# Mutations of a nanobody against a *Phaeocystis antarctica* SCP2 domain

Target, an SCP2 domain-containing protein (possibly a single domain of it): MSVATFESIQVALSADSKLGTKVGGSLQFVLTGGQGGDSTWVVDCKQAKVSRGAGKADCTVTLSEENFLALASGKLQGMQAFMAGKMKVKGNMMLAQKFGALAGPGAPKSKL

Starting binder, a 116-residue nanobody (VHH): EVQLVESGGGLVQAGGSLRLFCAASGFTVSNNLVAWLRQAPGKRREWVALINSDGTPRYADSVKDRFTISRDNAKNTVSLQMNSLKPEDTAIYFCARVKGIRNALWGQGTQVTVSS

The predicted pose of the binder on its target:
């Protein structure tokens, strides 16, 4: 369920300020086809703040909730989803790529 | 096989204290980002405290100076000491292991009720 994914994104951003700085901008996720209808979330990586509802963002990503969960779990790759028409990206596409590249605490990574 | 179990919730008078425990099995708390979140009646679940894999704690402003998160690697638990409790701290408290931008592993939650 996408709510839990956004809750975990908030925790991750709050835990490590360098994750947000690597992205350096804000993303709006417009999720369609979910339980209870469509939903919109703003992930402001500079301020490390996740909020529900429409807002100002440098990049807007539109996709089904199912595809969002598949991207979040790693079952679906970002470029594959975009090329297949499963994900629509408006605005600064570099931010979508940077956000998609965020690694969790358990992955090998450079924080610098 | 991986599991989190919360305990220590209950009814407490305003100004009082409680200590919550989160017992992990199937993974070690020392190598993971573990957080406490709470869901008050009619509200979204919000994080209140977290401890990074390296042991560094962070707190939401609403609980800073009143709550302390700590880790016991020998018992494989994370605990939340809650002091100076207020009625607005009334909520179901969940512990979670957060891994990347994917979903967290969640416990079932423990109820904390603070009476005025």
């Amino acid at each position: 369920m996408s709510v839990a994914t956004f809750e975990s994104i908030q925790v991750a951003l709050s835990a490590d300020s360098k994750l947000g700085t690597k992205v350096g901008g804000s993303l709006q996720f417009v999720l369609t086809g979910g339980q209870g209808g469509d939903s919109t979330w703003v992930v402001d990586c500079k301020q490390a703040k996740v909020s529900r509802g429409a807002g100002k963002a440098d990049c807007t990503v539109t996709l089904s909730e199912e595809n969002f969960l598949a991207l979040a779990s790693g079952k679906l790759q970002g470029m594959q989803a975009f090329m297949a028409g499963k994900m629509k990206v408006k605005g600064n596409m570099m931010l979508a790529q940077k956000f998609g590249a965020l690694a969790g605490p358990g992955a090998p990574k450079s924080k610098l | 096989e991986v599991q989190l179990v919360e305990s220590g919730g209950g009814l407490v008078q305003a100004g009082g204290s409680l200590r919550l425990f989160c017992a992990a099995s199937g993974f070690t708390v020392s190598n993971n980002l573990v957080a406490w979140l709470r869901q008050a009646p009619g509200k979204r679940r919000e994080w209140v405290a977290l401890i990074n894999s390296d042991g560094t704690p962070r707190y939401a402003d609403s609980v800073k100076d009143r709550f302390t998160i700590s880790r016991d690697n020998a018992k494989n638990t994370v605990s939340l000491q809650m002091n100076s409790l207020k009625p607005e701290d009334t909520a179901i408290y969940f512990c979670a292991r957060v891994k990347g931008i994917r979903n967290a592993l969640w416990g079932q939650g423990t109820q904390v009720t603070v009476s005025s």

The starting site centred on the target's N-terminal helix, from Thr5 to Ala15, and extended to its helical residues Ala72, Phe99 and Leu102. The binder reached it with all three CDRs and with framework residues, including Arg45 and Trp47. Residues are numbered sequentially along each chain, not by an antibody scheme.

All structures and binding effects were computed, not measured. Each trial mutated the best binder so far, called the template, and was compared with it.

## 1. Ile101→Ser

Ile101→Ser, in CDR3, was predicted to weaken binding severely. Ile101 had rested against target Phe99 and Leu102, whereas the serine variant could not be placed reliably. A small hydroxyl side chain was probably a poor substitute for branched hydrocarbon on this greasy patch. The template was unchanged.

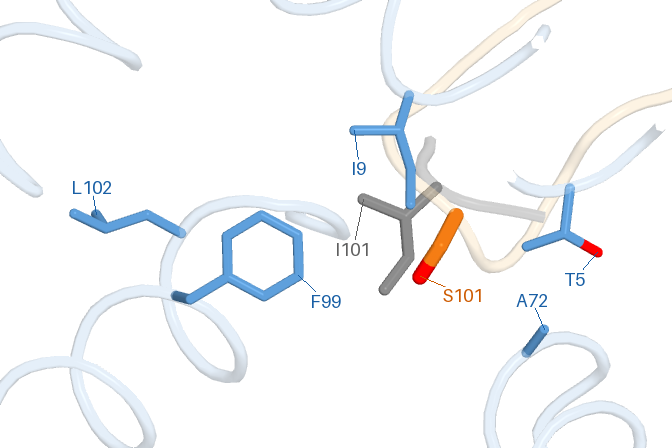
Ile101→Ser near target Ile9, Phe99 and Leu102, with the old side chain in gray, the new one in orange and target residues in blue. Throughout, dashed lines are the polar contacts of just the one model drawn; a bond that most other predictions lack is treated as absent in the text.

## 2. Leu50→Gly and Arg102→Gly

With Leu50→Gly in CDR2 and Arg102→Gly in CDR3, the modelled interface deteriorated sharply. Leu50 had covered target Ser14 and Ala15, while Arg102 touched Ala72 and hydrogen-bonded through its backbone to Ser8. No dependable binding geometry remained. Glycine removes contact surface and loosens the backbone, but either mutation could have been responsible. Both were discarded.

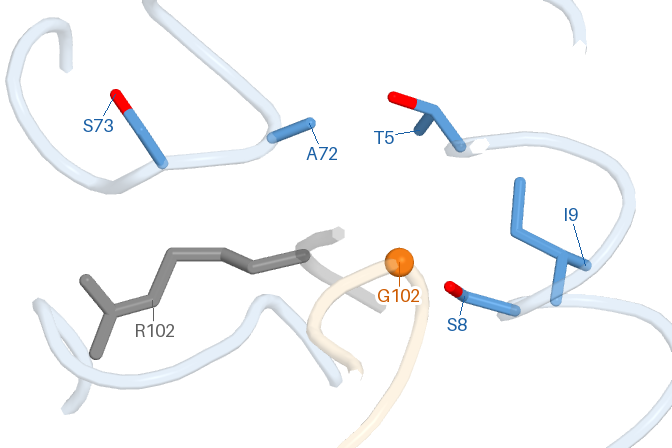
Arg102→Gly near target Thr5, Ser8, Ile9 and Ala72.

## 3. Asn103→Asp

Asn103→Asp, in CDR3, left predicted binding essentially unchanged. The asparagine had hydrogen-bonded to target Thr5; the aspartate made no lasting contact, and binder Arg44 also left target Arg52. Neither interaction appeared to contribute much. The template kept Asn103.

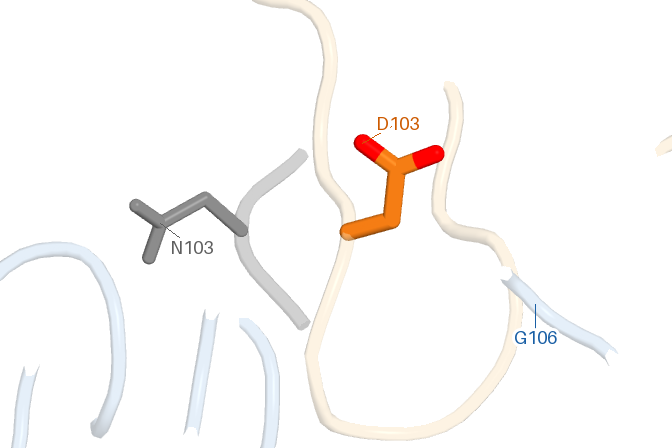
Asn103→Asp with target Gly106, the old binder superimposed on the new pose.

## 4. Leu33→Val

Leu33→Val, in CDR1, made the nanobody less likely to bind, by the model. Leucine had spanned target Val11 and Ala15, but the shorter valine reached only Ala15. Binder Trp47 lost its hydrogen bond to target Ser14, although binder Val98 gained contact with Ala12. Hydrophobicity without sufficient reach seemed inadequate, and Leu33 was retained.

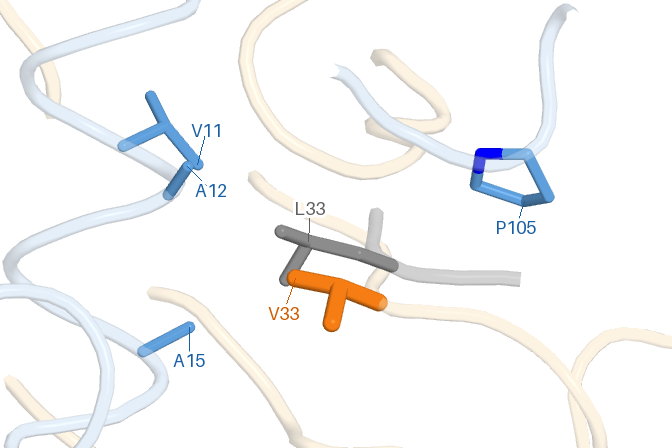
Leu33→Val near target Val11, Ala12 and Ala15.

## 5. Asn52→Arg and Gly100→Arg

The modelled interface improved with Asn52→Arg in CDR2 and Gly100→Arg in CDR3. Arg52 preserved the asparagine's contact with target Ala15 and its hydrogen bond to that backbone. Where Gly100 had only grazed the target, Arg100 lay against Pro105 and hydrogen-bonded to the backbone of Gly104, Pro105 and Ala107. Binder Leu33 and Ser53 also engaged the target's last residue, Leu112.

Arginine's long side chain and multiple donors suit exposed carbonyls, and engaging the C-terminal tail may have helped, though neither mutation was tested alone. This variant became the template.

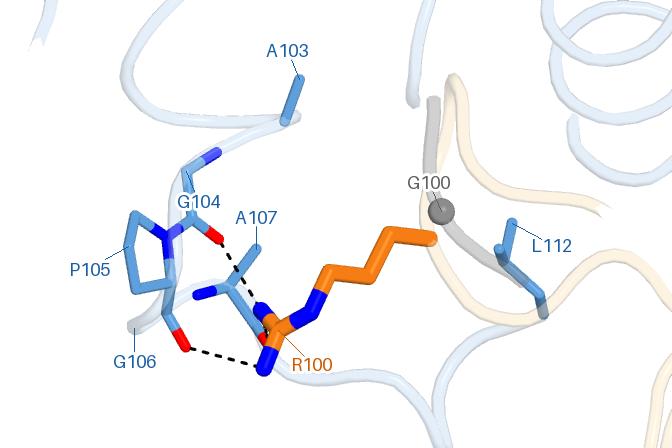
Gly100→Arg near target Gly104, Pro105, Ala107 and Leu112.

## 6. Ala35→Arg

A large loss of predicted binding followed Ala35→Arg in CDR1. The alanine's methyl group had sat against target Val11, and with arginine the model found no convincing complex. This close, nonpolar contact probably had no room for a long, charged side chain. Ala35 stayed.

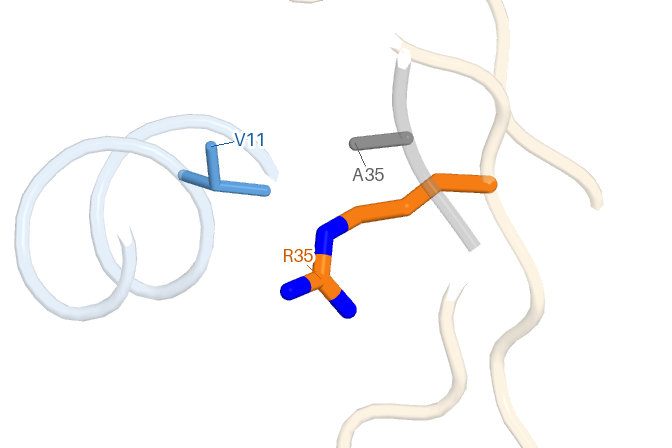
Ala35→Arg beside target Val11.

## 7. Lys99→Glu and Arg100→Val

The CDR3 pair Lys99→Glu and Arg100→Val made no appreciable difference to the modelled interface. Lys99 had lain against the like-charged target Lys109; Glu99 formed no salt bridge and merely brushed Leu112. Val100 exchanged the arginine's hydrogen bonds for nonpolar contacts with target Leu102 and Leu112. Nearby, binder Ile101 traded a backbone hydrogen bond with target Ile9 for close contact with it and left Ala12, while binder Arg102 left Ala72.

Gains and losses may have cancelled, suggesting that the Arg100 hydrogen bonds were replaceable. The pair was not adopted.

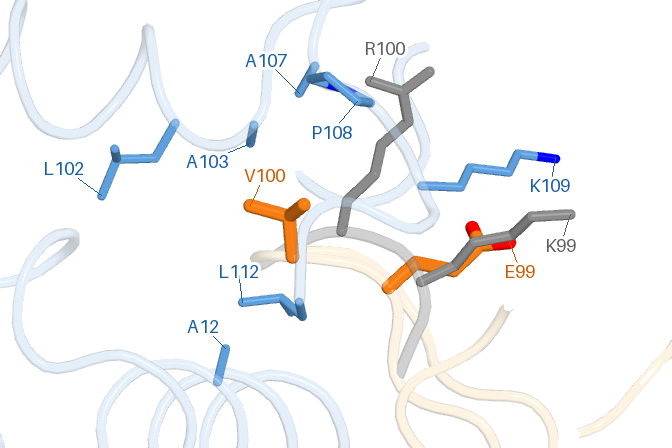
Lys99→Glu and Arg100→Val near target Leu102, Lys109 and Leu112.

## 8. Leu33→Tyr and Ala104→Lys

Together, Leu33→Tyr and the CDR3 mutation Ala104→Lys made binding far less likely, by the model. Leu33 had contacted target Val11, Ala15 and Leu112, while Ala104 skimmed Ser8. The variant had no well-defined placement. A bulky ring or a new charge against the helix could each have been disruptive, and neither was kept.

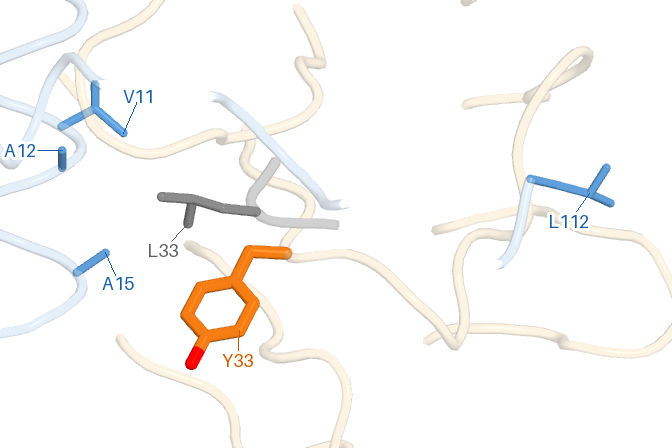
Leu33→Tyr near target Val11, Ala15 and Leu112.

## 9. Ser53→Ala

Predicted binding held steady after Ser53→Ala in CDR2. The serine had hydrogen-bonded to the backbone of target Ser110 and Leu112, whereas alanine made no persistent contact. Binder Leu33 also lost Leu112, and Arg100 its bond to target Pro105. These links to the tail appeared dispensable, perhaps because a flexible terminus offers little anchorage. The template retained Ser53.

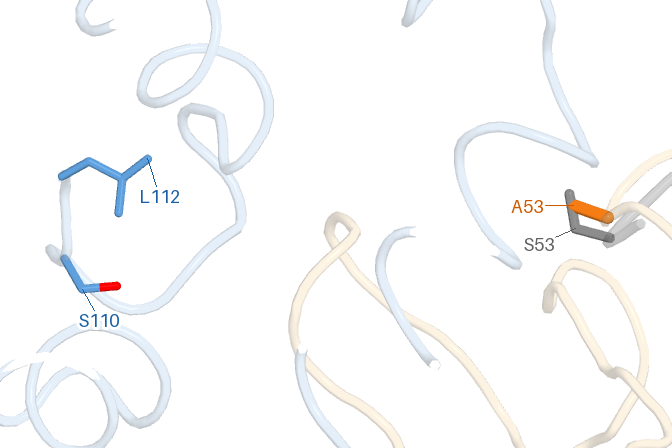
Ser53→Ala near target Ser110 and Leu112.

## 10. Leu50→Glu

Leu50→Glu was predicted to weaken binding drastically. With the leucine over target Ser14 and Ala15 replaced, the model could not settle on a complex. Burying a carboxylate there, without a positive partner, was probably costly. The mutation was dropped.

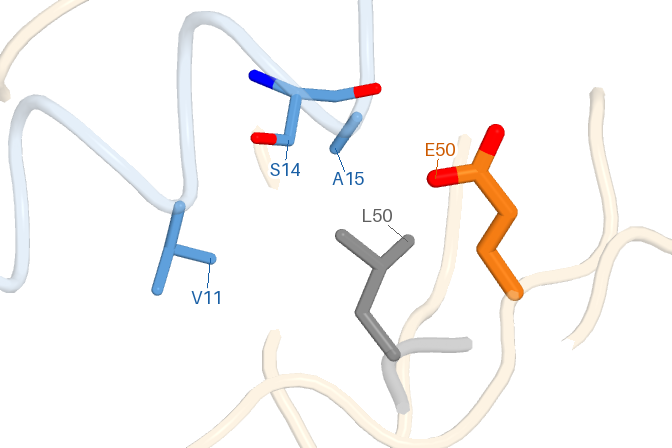
Leu50→Glu near target Val11, Ser14 and Ala15.

## 11. Arg58→Asp

The modelled interface deteriorated greatly with Arg58→Asp in CDR2. Arginine had donated a hydrogen bond to the backbone of target Ser14, and the variant lacked a credible docking arrangement. Aspartate cannot donate that bond, and its charge may have been repelled by the helix-end carbonyls and nearby target Asp16. Arg58 was kept.

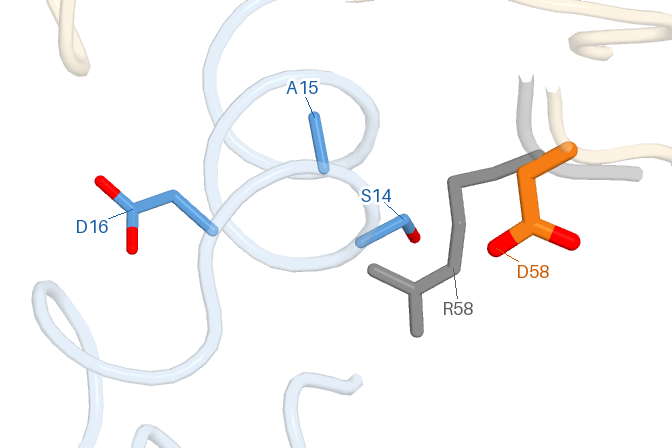
Arg58→Asp near target Ser14, Ala15 and Asp16.

## 12. Arg102→Phe

Arg102→Phe was predicted to strengthen binding. In the template, arginine had touched target Ile9, Leu71, Ala72 and Ala103, hydrogen-bonding to the backbone of Leu71 and Ala103. Phenylalanine nestled among Thr5, Ile9, Ala72, Phe99 and Ala103. Binder Asn103 gained a bond to the target Ala72 backbone, while Arg100 lost those to Pro105 and Ala107.

An aromatic ring apparently suited this largely hydrophobic pocket better than a charged group, despite the forfeited hydrogen bonds. Phe102 entered the template.

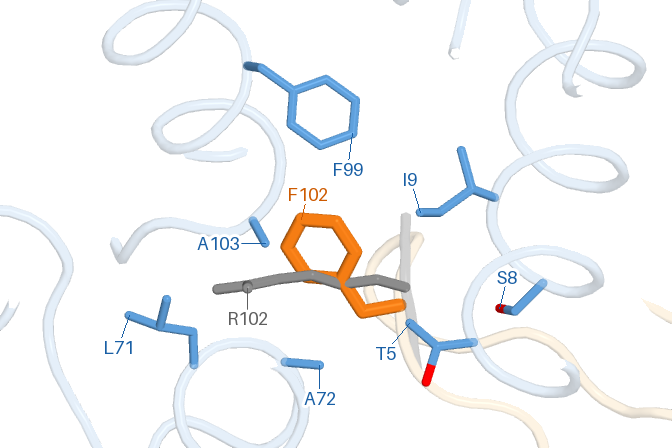
Arg102→Phe among target Thr5, Ile9, Ala72, Phe99 and Ala103.

## 13. Leu33→Tyr and Ser53→Gly

Combining Leu33→Tyr with Ser53→Gly greatly weakened predicted binding. Tyr33 kept target Ala15 and reached Asp16, but gave up Val11 and Leu112. Gly53 lost the serine's bonds to Leu112, and binder Arg58 and Asn103 lost theirs to target Ser14 and Ala72. Since alanine had been tolerated at 53, tyrosine was the likelier cause, although glycine's flexibility could have contributed. The template stood.

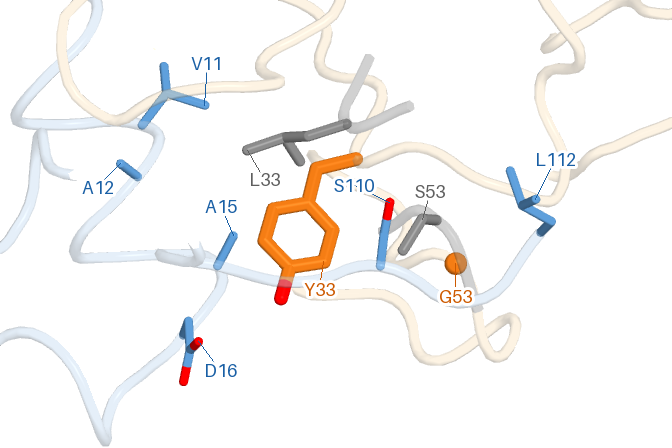
Leu33→Tyr and Ser53→Gly near target Val11, Ala15, Asp16 and Leu112.

## 14. Leu33→Val and Arg58→His

A variant carrying Leu33→Val and Arg58→His was much less likely to bind, by the model. Val33 again held only target Ala15, losing Val11 and Leu112. The shorter His58 made glancing contact with Ser14 and Ala15 in place of the arginine's hydrogen bond. Valine alone had cost less in trial 4, so histidine may have added to the loss, though the templates differed. Neither mutation was retained.

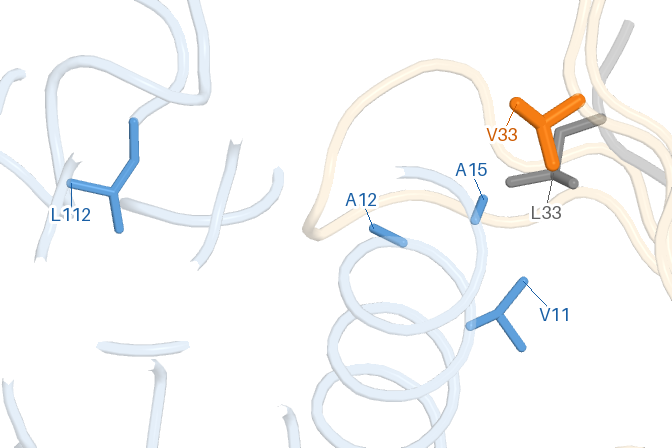
Leu33→Val near target Val11, Ala15 and Leu112.

## 15. Ala104→Leu

Ala104→Leu made binding more likely, by the model. Alanine had scarcely reached target Ser8, while leucine lay against both Ala4 and Ser8, one helical turn apart. The added nonpolar coverage apparently outweighed the loss of binder Leu37's contact with target Val11 and of the hydrogen bonds from binder Arg58 and Asn103 to Ser14 and Ala72. Leu104 was carried forward.

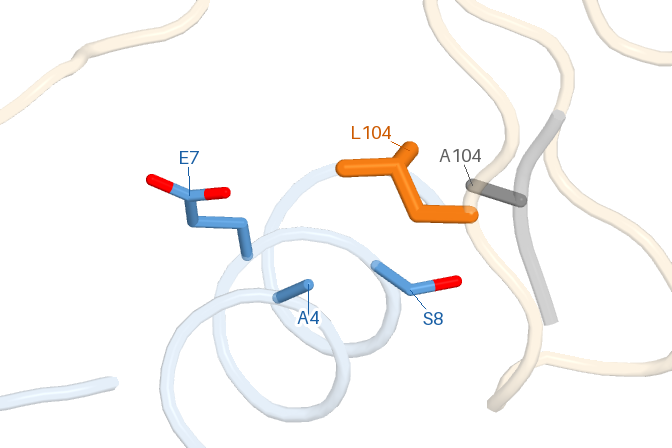
Ala104→Leu near target Ala4, Glu7 and Ser8.

## 16. Ser53→Thr

With Ser53→Thr, the modelled interface neither improved nor deteriorated. Serine had hydrogen-bonded to the backbone of target Ser110; threonine instead bonded to and rested on Leu112. As in trial 9, the details of this tail contact seemed to matter little. Ser53 remained.

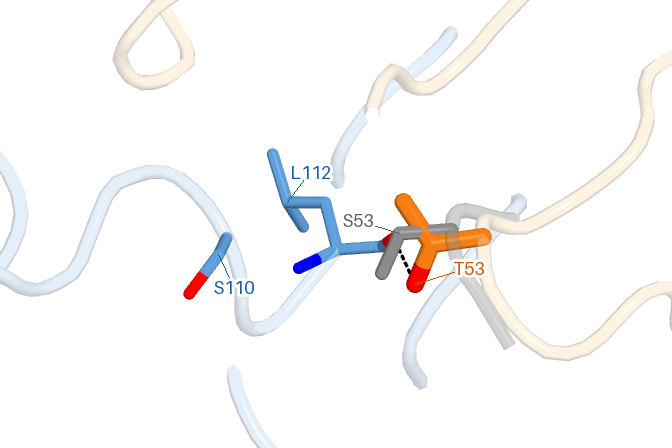
Ser53→Thr near target Ser110 and Leu112.

## 17. Leu33→Gln

Leu33→Gln caused a steep fall in predicted binding. The leucine's contacts with target Val11, Ala15 and Leu112 gave way to an uncertain complex. Glutamine has ample reach, so its polar amide was probably the mismatch with these nonpolar neighbours. The mutation was rejected.

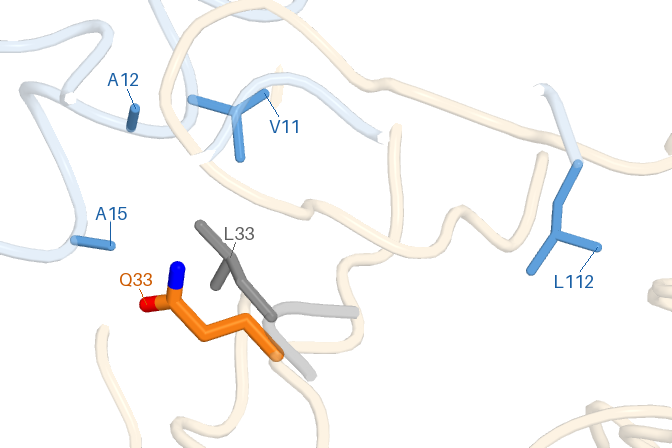
Leu33→Gln near target Val11, Ala15 and Leu112.

## 18. Leu33→Tyr and Leu50→Val

Leu33→Tyr with Leu50→Val was predicted to weaken binding. Tyr33 touched target Ala12 and Ala15 and hydrogen-bonded to Asp16, but left Val11 and Leu112. Val50 kept Ala15 and exchanged Ser14 for Val11, while binder Arg52 lost its bond to the Ala15 backbone. Val50 may have partly replaced the Val11 contact, but the separate effects were unresolved. The template kept both leucines.

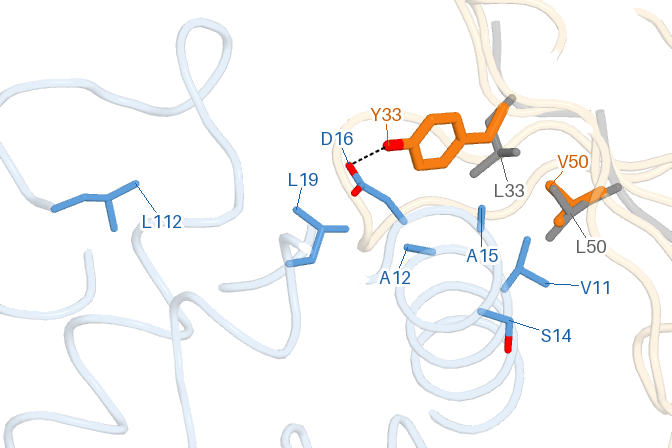
Leu33→Tyr and Leu50→Val near target Val11, Ser14, Ala15 and Asp16.

## What the target wants from a binder

The best design came from trial 15 and carried Asn52→Arg, Gly100→Arg, Arg102→Phe and Ala104→Leu. Its interface was modelled with confidence, and it was predicted to bind far better than the starting nanobody.

Final binder: EVQLVESGGGLVQAGGSLRLFCAASGFTVSNNLVAWLRQAPGKRREWVALIRSDGTPRYADSVKDRFTISRDNAKNTVSLQMNSLKPEDTAIYFCARVKRIFNLLWGQGTQVTVSS

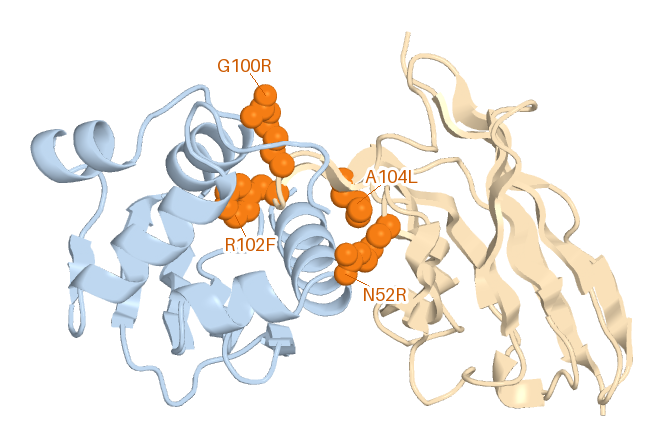
The final complex, with the target in pale blue, the binder in pale orange and side chains differing from the start as orange spheres.

The predictions favored closely fitted nonpolar side chains along the target's N-terminal helix. Around target Val11, Ser14 and Ala15, this meant leucine at binder positions 33 and 50 and a small residue at 35. In CDR3, it meant Ile101 against target Ile9, Ala12, Leu19, Leu102 and Ala103, an aromatic ring at 102 in the pocket lined by Ile9, Ala72 and Phe99, and leucine at 104 over Ala4 and Ser8. Binder Trp47 against target Val11 and Ser14, and the salt bridge from binder Arg45 to target Glu7, persisted but were never tested by mutation.

Polar contacts were less clear-cut. Arg52 and Arg100 helped as a pair, although Arg100 had no firm contact in the final model. Arginine was preferred at 58, even though its hydrogen bond was eventually lost. Positions 53 and 103 tolerated the small changes tried there alone.

The predictions argued against charge at 50, bulky charge at 35, an acid at 58, a small polar residue at 101, and a shorter or polar residue at 33. Every variant with Tyr33 also fared worse, though always alongside another mutation. Overall, the model favored covering the target's hydrophobic surface over preserving individual hydrogen bonds at its edge.